Engineer: Which surface of the target does the binder cover?

Analyst: A helix and neighbouring loops near the C-terminus of a Vibrio protein containing a co-chaperone DjlA N-terminal domain. The binder, a 67-residue helical minibinder, lays its first two helices against it. All structures and effects here are computed by a predictive model, not measured.

Engineer: The target sequence is: MKMENNYLTEVFTTKRSKENLVHALAKLAYADNQVDKTEIQIVQEIALQVGLGQEIPSQQEVKEIKILFDNREQEISFFKEAIRLAIVDENYSDIEREFLKSLSESFGWSKEDFSKLEEEQESLHWLKHTQTIELD

The starting binder is: QLRSWSAYTRREKLFLQRLERYIRRRRSLELARRFAEQTIEIARELGDEDGAAAAEAALAYVEALMQ

Folding the sequences together gives this model.
Amino acid sequence: MKMENNYLTEVFTTKRSKENLVHALAKLAYADNQVDKTEIQIVQEIALQVGLGQEIPSQQEVKEIKILFDNREQEISFFKEAIRLAIVDENYSDIEREFLKSLSESFGWSKEDFSKLEEEQESLHWLKHTQTIELD
Amino acid sequence: QLRSWSAYTRREKLFLQRLERYIRRRRSLELARRFAEQTIEIARELGDEDGAAAAEAALAYVEALMQ
């Protein structure tokens, strides 16, 4: 069994940092005013993975949350999970992309660093999504 | 694009379908070419030869569209 998300508890080590991750992902999932049940389920799964239970904040509760992380490693891990969430059903909207791009700029990321991370996650998604198909 | 659709493997078809959606969303063949090239490199780093071949087919398709 692949353990892709075990690293999250190594990066987000406090309850507050785990909450920051889950709240930021929820805020992204609400960003285009369309509540996608698949995206919400994924955020719930991440919350369980880091030990917070399944309850995530509502759209109203996340409106006033400022997205902040303790260090660059947390920022990188958040963007990886956020981009994966945004492309889960191939509906990576311009709204979600611009939200993440603007956030990366507020963290002091170069446009090149964000773009490279984004492209890497999309390439991995394509390869992973097609890797298990045995038929031509 | 030089091959008929039926000549592609299933994995190649999936890559091409996603690439077509990517092109429509981004409205840029140059971005699609760069993305296919990057996917080839990542697939080779992962040892996913089948994935690399599918990404190479996608690259050839984009390059045919650019001519």

So residues numbered above 67 are the target's. The first candidate is L31E, where the helix 2 leucine has no stable target contact. How would binding shift?

Analyst: It would probably not shift. E31 only grazes the target's E119, and we keep the starting design as the working design.

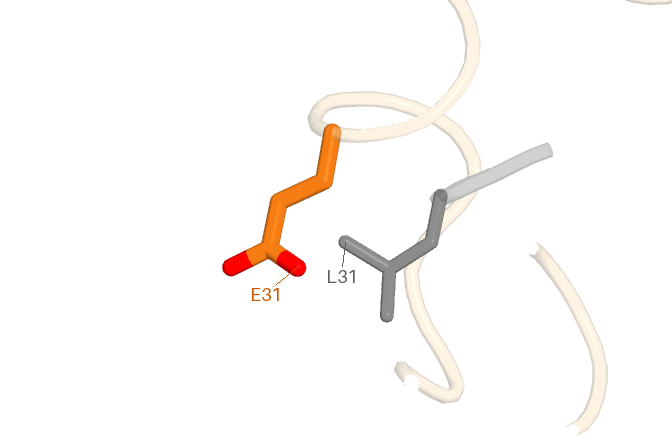
L31E, with the old side chain gray and the new one orange; target residues, blue in these close-ups, are too distant to appear. In every panel, a dashed line is a polar contact in that particular model; the description keeps to bonds found in a majority of the models.

Engineer: R21 in helix 1 forms a salt bridge with the target's E90. After R21E, does the binder attach better?

Analyst: No, about as before in the prediction. E21 finds no partner and L14 leaves I133, so that bridge seems dispensable. The mutation is dropped.

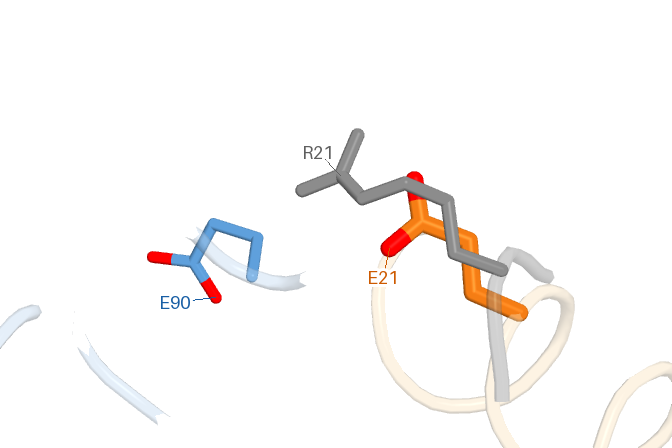
R21E with the target's E90.

Engineer: R18, also in helix 1, pairs with E90 and lies against W126 and H129. What happens to affinity with R18L?

Analyst: Predicted affinity rises, and this becomes the working design. L18 keeps only the W126 contact. A nonpolar side chain probably suits the tryptophan ring well enough to outweigh the lost salt bridge.

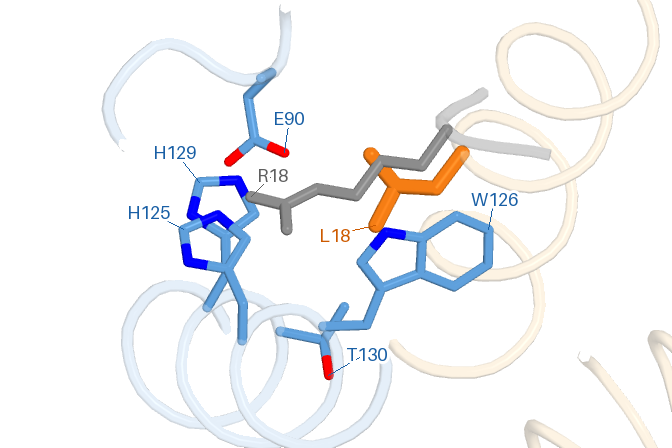
R18L with the target's E90, H125, W126, H129 and T130.

Engineer: Its neighbour L19 also rests on W126. How would L19R shift binding?

Analyst: It would likely weaken sharply, so L19 stays. The model cannot place this binder reliably, leaving no contacts to interpret. Burying a charge beside the tryptophan is a plausible cause.

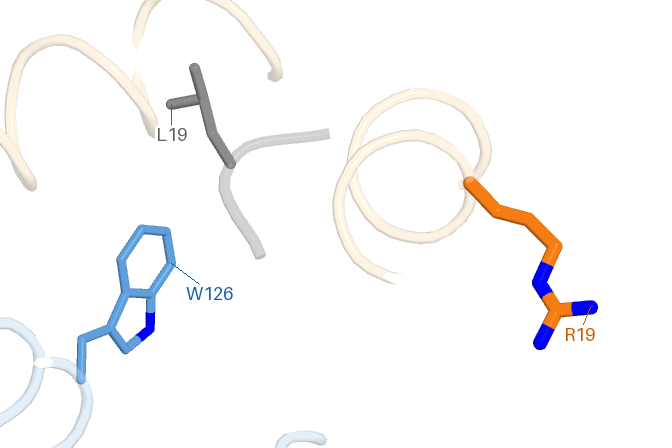
L19R overlaid on the earlier design's pose, with the target's W126.

Engineer: F15 in helix 1 sits against W126, L127 and T130. Does the binder attach better after F15Q?

Analyst: No, it is predicted to attach less well, and we keep F15. Glutamine only skims W126 and T130, while L19 and Y22 lose W126. The phenyl ring appears to hold this nonpolar cluster together.

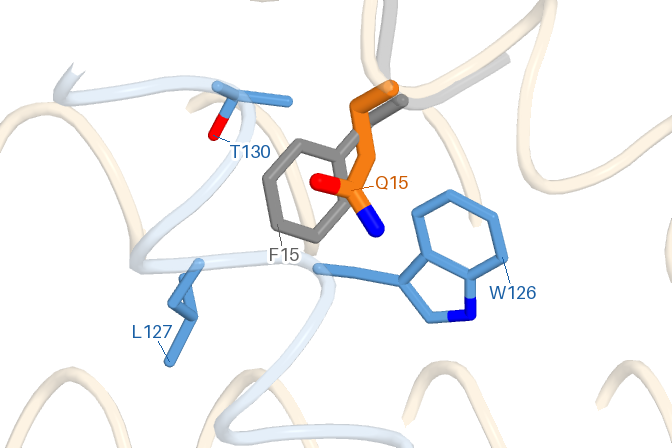
F15Q with the target's W126, L127 and T130.

Engineer: F35 in helix 2 touches E122, S123 and W126. What does F35V do to affinity?

Analyst: Predicted affinity rises greatly, and V35 joins the working design. It contacts E119, E122 and W126, with a backbone hydrogen bond to S123. L18 gains H129, R26 pairs with E118, and R25 meets Y92 and escapes the like-charged R97, though I42 loses E120 and L124. The smaller side chain probably lets the helices settle into a better fit.

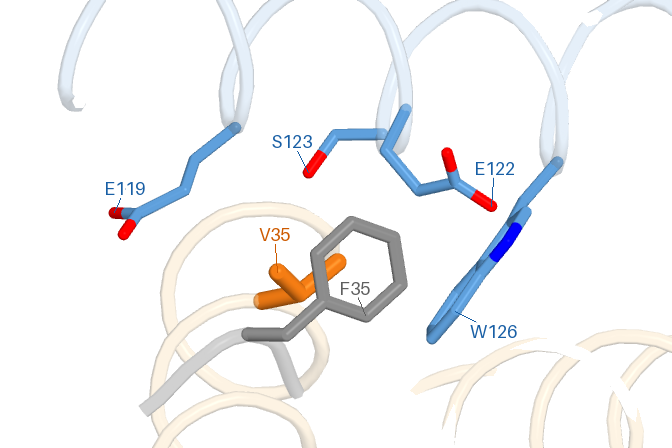
F35V with the target's E119, E122, S123 and W126.

Engineer: L31 now grazes E119. How would L31E shift binding on this background?

Analyst: It would probably stay level. E31 just reaches the target's R97, which R26 now touches too, but forms no salt bridge. The working design is unchanged.

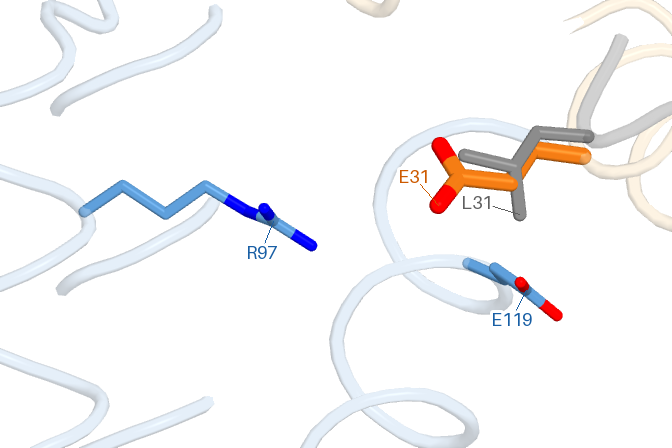
L31E with the target's R97 and E119.

Engineer: Q38 in helix 2 hydrogen-bonds to S123 and the backbone of E119. Does Q38V make the binder attach better?

Analyst: No, the prediction is about as before, so it is set aside. V38 leans on E119. T39 loses W126 but gains a backbone hydrogen bond to S123, and I42 regains E120, which may offset the lost bonds.

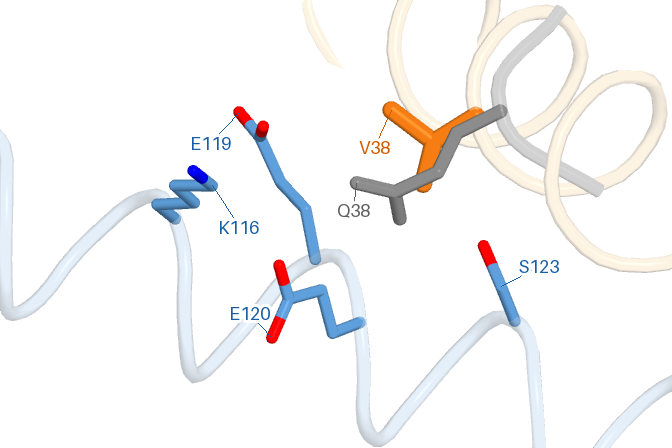
Q38V with the target's K116, E119, E120 and S123.

Engineer: Next is L14I+L18R+Y22F+A43V. In helix 1, L14 touches T130 and I133, L18 touches W126 and H129, and Y22 touches E122 and W126. A43 in helix 2 meets L127. What happens to affinity?

Analyst: Predicted affinity falls steeply, and none is kept. No dependable binding arrangement emerges. L18R reverses an earlier gain, but the blame cannot be assigned to any one mutation.

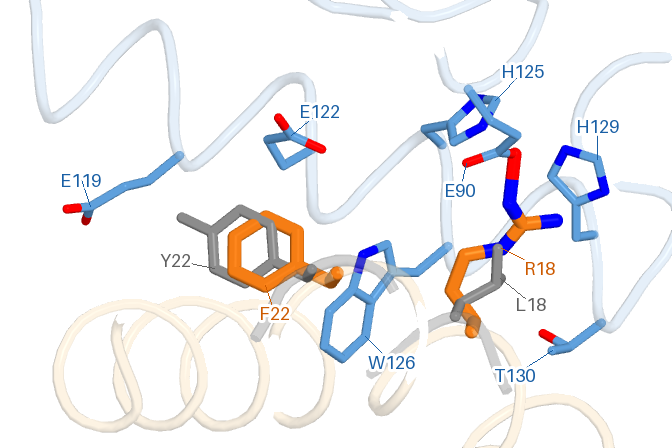
L18R and Y22F with the target's E90, E119, E122, H125, W126, H129 and T130.

Engineer: G51 in helix 3 lies just within reach of L127. How would G51W shift binding?

Analyst: It would probably not move, so G51 remains. The tryptophan covers L127, T130, Q131 and E134, but R11 loses its hydrogen bonds to L127 and T130. It seems to trade one set of contacts for another.

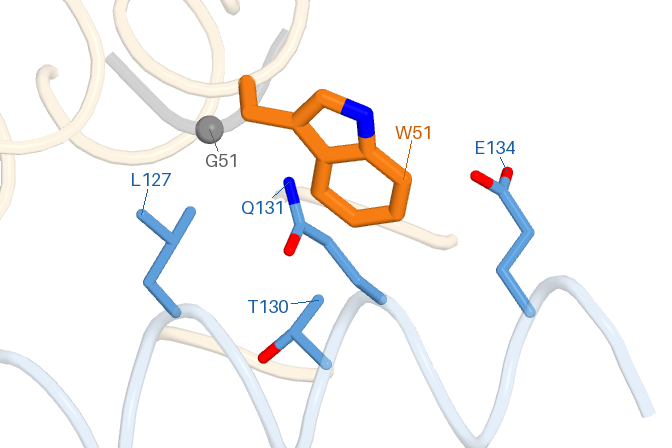
G51W with the target's L127, T130, Q131 and E134.

Engineer: Consider S6E+L31E+Q38V+M66E. S6 in a loop and M66 in helix 3 have no lasting target contact, L31 grazes E119, and Q38 bonds to E119 and S123. Does the binder attach better?

Analyst: Yes, it is predicted to, and all four enter the working design. E31 forms a salt bridge with R97, and V38 rests on E119 and E120. R26 exchanges E118 for a bridge with D94 and a hydrogen bond to Y92's backbone. E6 and E66 stay clear of the target. L31E and Q38V were each neutral alone, so no single mutation earns the credit.

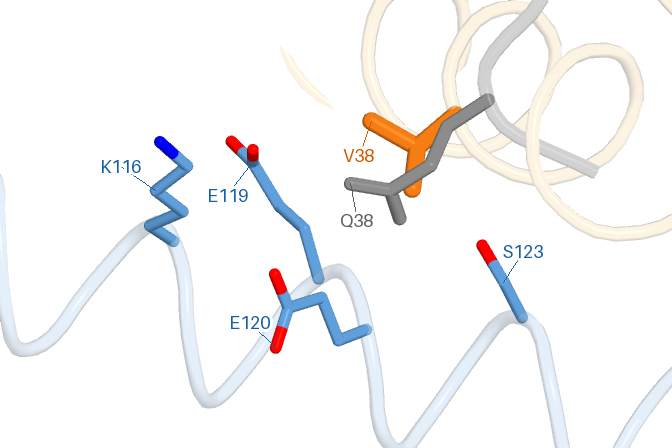
Q38V with the target's K116, E119, E120 and S123.

Engineer: Now L14A+L18K+T39V+L46D. L14 touches T130, and L18 touches W126 and H129. In helix 2, T39 hydrogen-bonds to S123 and contacts L127, which L46 brushes. What happens to affinity?

Analyst: Predicted affinity falls, and the set is dropped. A14 keeps T130, K18 adds bonds to E90 and H125, and D46 has no partner. V39 stays in contact but loses the hydrogen bonds to S123. That loss or the charge at 18 may contribute, but neither is isolated.

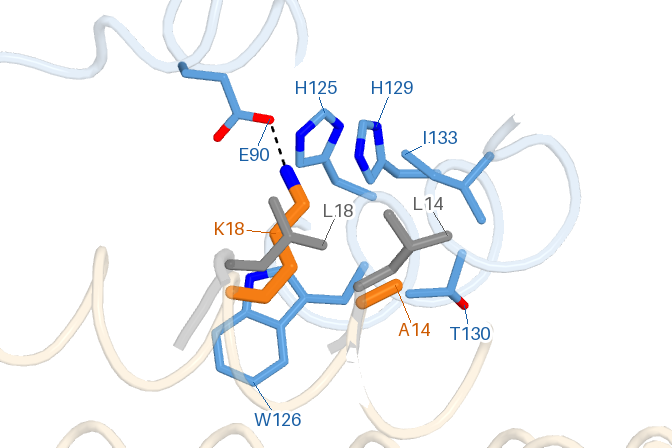
L18K and L14A with the target's E90, H125, W126, H129, T130 and I133.

Engineer: How would L46F alone shift binding, given that leucine's light contact with L127?

Analyst: It would probably make no difference, so L46 stays. F46 reaches L124 instead, and extra bulk at this edge seems to add little.

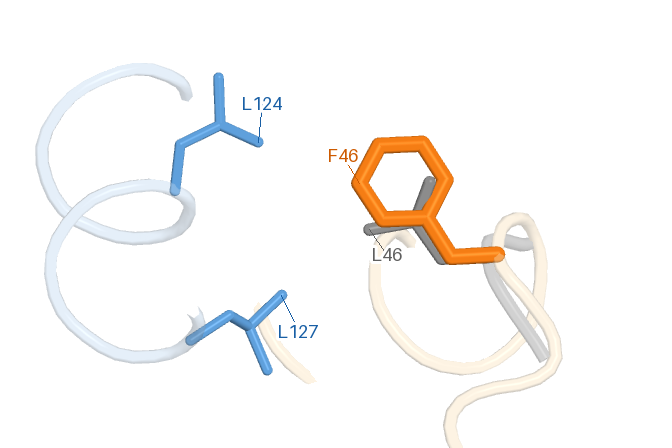
L46F with the target's L124 and L127.

Engineer: Back to F15, against W126, L127 and T130. Does the binder attach better after F15R?

Analyst: No, it is predicted to attach far less well, and F15 is retained. R15 hydrogen-bonds to T130 but leaves W126 and L127, and R11 loses its hydrogen bonds. New salt bridges from R26 and R27 do not compensate. As with glutamine, a polar side chain seems a poor substitute for the ring.

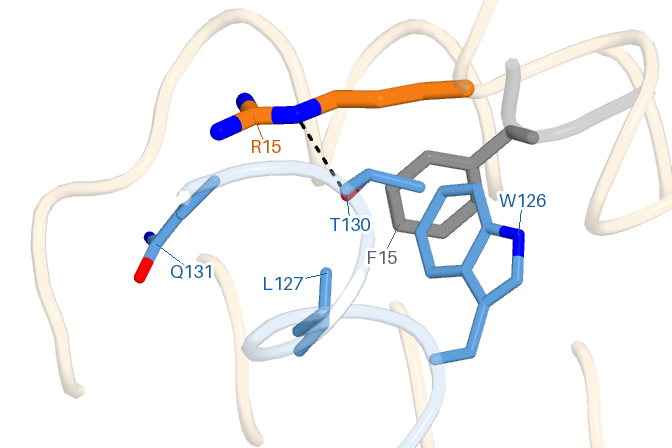
F15R with the target's W126, L127, T130 and Q131.

Engineer: T39 hydrogen-bonds to S123 through side chain and backbone, and touches L127. What does T39Q do to affinity?

Analyst: Predicted affinity drops sharply, so threonine stays. Q39 touches S123 and W126 but loses those bonds and L127, while V35 leaves E122 and V38 leaves E120. Glutamine is probably too long for a spot where a short hydroxyl-bearing side chain fits.

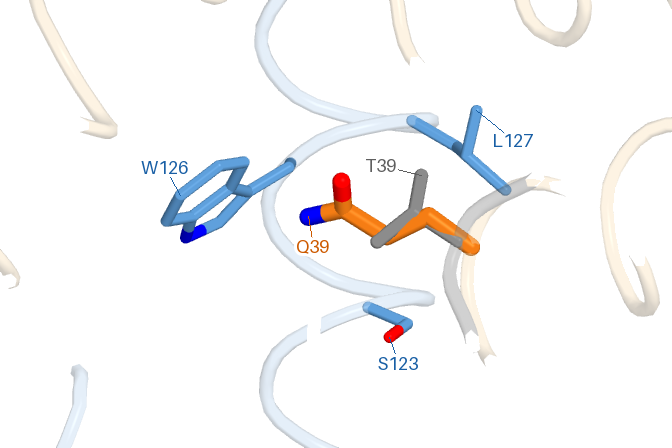
T39Q with the target's S123, W126 and L127.

Engineer: Take L14R+R26Y+V38R+A43I. L14 touches T130, V38 touches E119 and E120, and A43 meets L127. R26 in helix 1 bonds to D94 and Y92's backbone, close to R97. How would binding shift?

Analyst: It would likely weaken greatly, and none is adopted. Y26 keeps the Y92 bond but loses D94, R38 pairs with E120, and R14 and I43 keep their positions' partners. R11 again loses its hydrogen bonds. Larger side chains may disturb the fit, though which is responsible is unresolved.

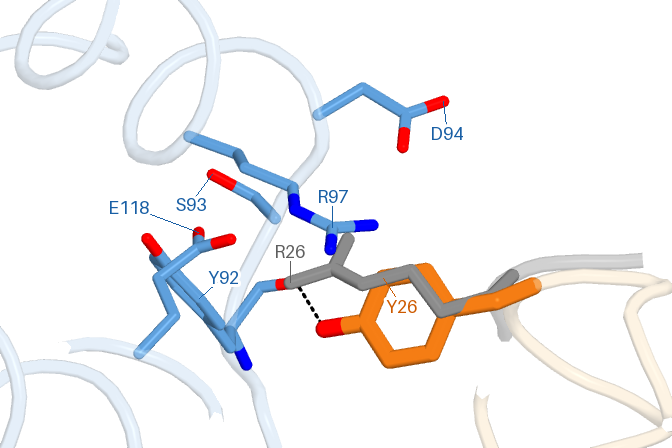
R26Y with the target's Y92, S93, D94, R97 and E118.

Engineer: Then R34K+A43V+L46R+D48N. R34 in helix 2 forms a salt bridge with E119, A43 meets L127, L46 brushes it, and D48 in a loop skims L127 and Q131. Does the binder attach better?

Analyst: No, much less well in the prediction, so the working design stands. K34 touches E119 without the bridge, V43 keeps L127, R46 reaches I133, and N48 bonds to T132's backbone. R11's hydrogen bonds disappear here too. Every candidate enlarging A43 has fared badly, but always alongside other mutations.

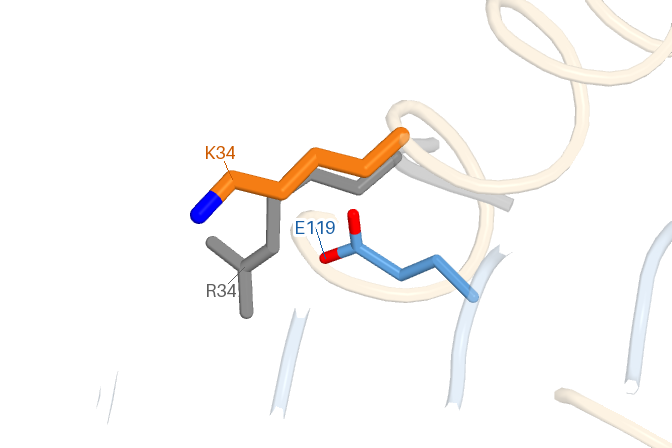
R34K with the target's E119.

Engineer: R11 in helix 1 hydrogen-bonds to T130 and L127's backbone, and lies against Q131. What happens to affinity with R11S?

Analyst: Predicted affinity falls, and R11 is kept. Serine only grazes T130, while L14 loses T130, Y22 loses W126 and I42 loses E120. Arginine's reach probably secures this end of the interface.

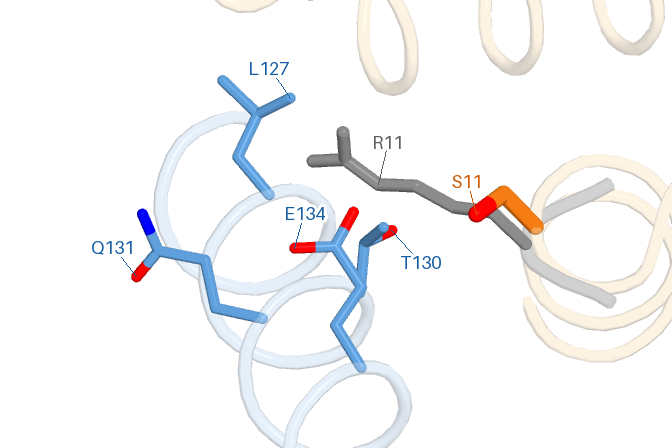
R11S with the target's L127, T130, Q131 and E134.

Engineer: Which design comes out best overall?

Analyst: The one carrying S6E+R18L+L31E+F35V+Q38V+M66E. It is predicted to bind far better than the start, with a confidently modelled interface. Its sequence is: QLRSWEAYTRREKLFLQLLERYIRRRRSLEEARRVAEVTIEIARELGDEDGAAAAEAALAYVEALEQ

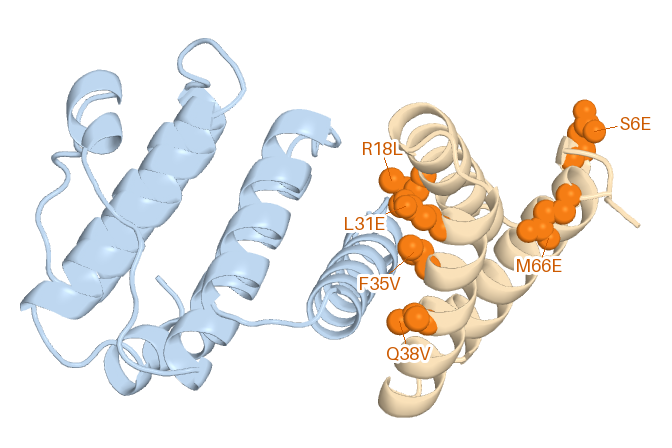
The whole final complex, with the target pale blue, the binder pale orange and side chains that differ from the start as orange spheres.

Engineer: What does this target want from a binder?

Analyst: The predictions favor nonpolar cover for the target's W126 and L127, centred on the binder's F15, L18 and L19, with Y22, I42 and A43 alongside. Near S123 they favor compact side chains: valine at 35 and threonine, with its hydrogen bonds, at 39. At 11 they favor arginine, long enough to bond to T130 and L127's backbone. Around the rim, the best design pairs R25 with E122, R26 with D94, E31 with R97 and R34 with E119, though no bridge's individual value is established.

They disfavor polar or charged replacements at 15, arginine at 18 or 19, phenylalanine at 35 and glutamine at 39, and suggest caution about enlarging A43. Salt bridges to E90 and extra bulk at 46 or 51 bring no evident gain in predicted binding.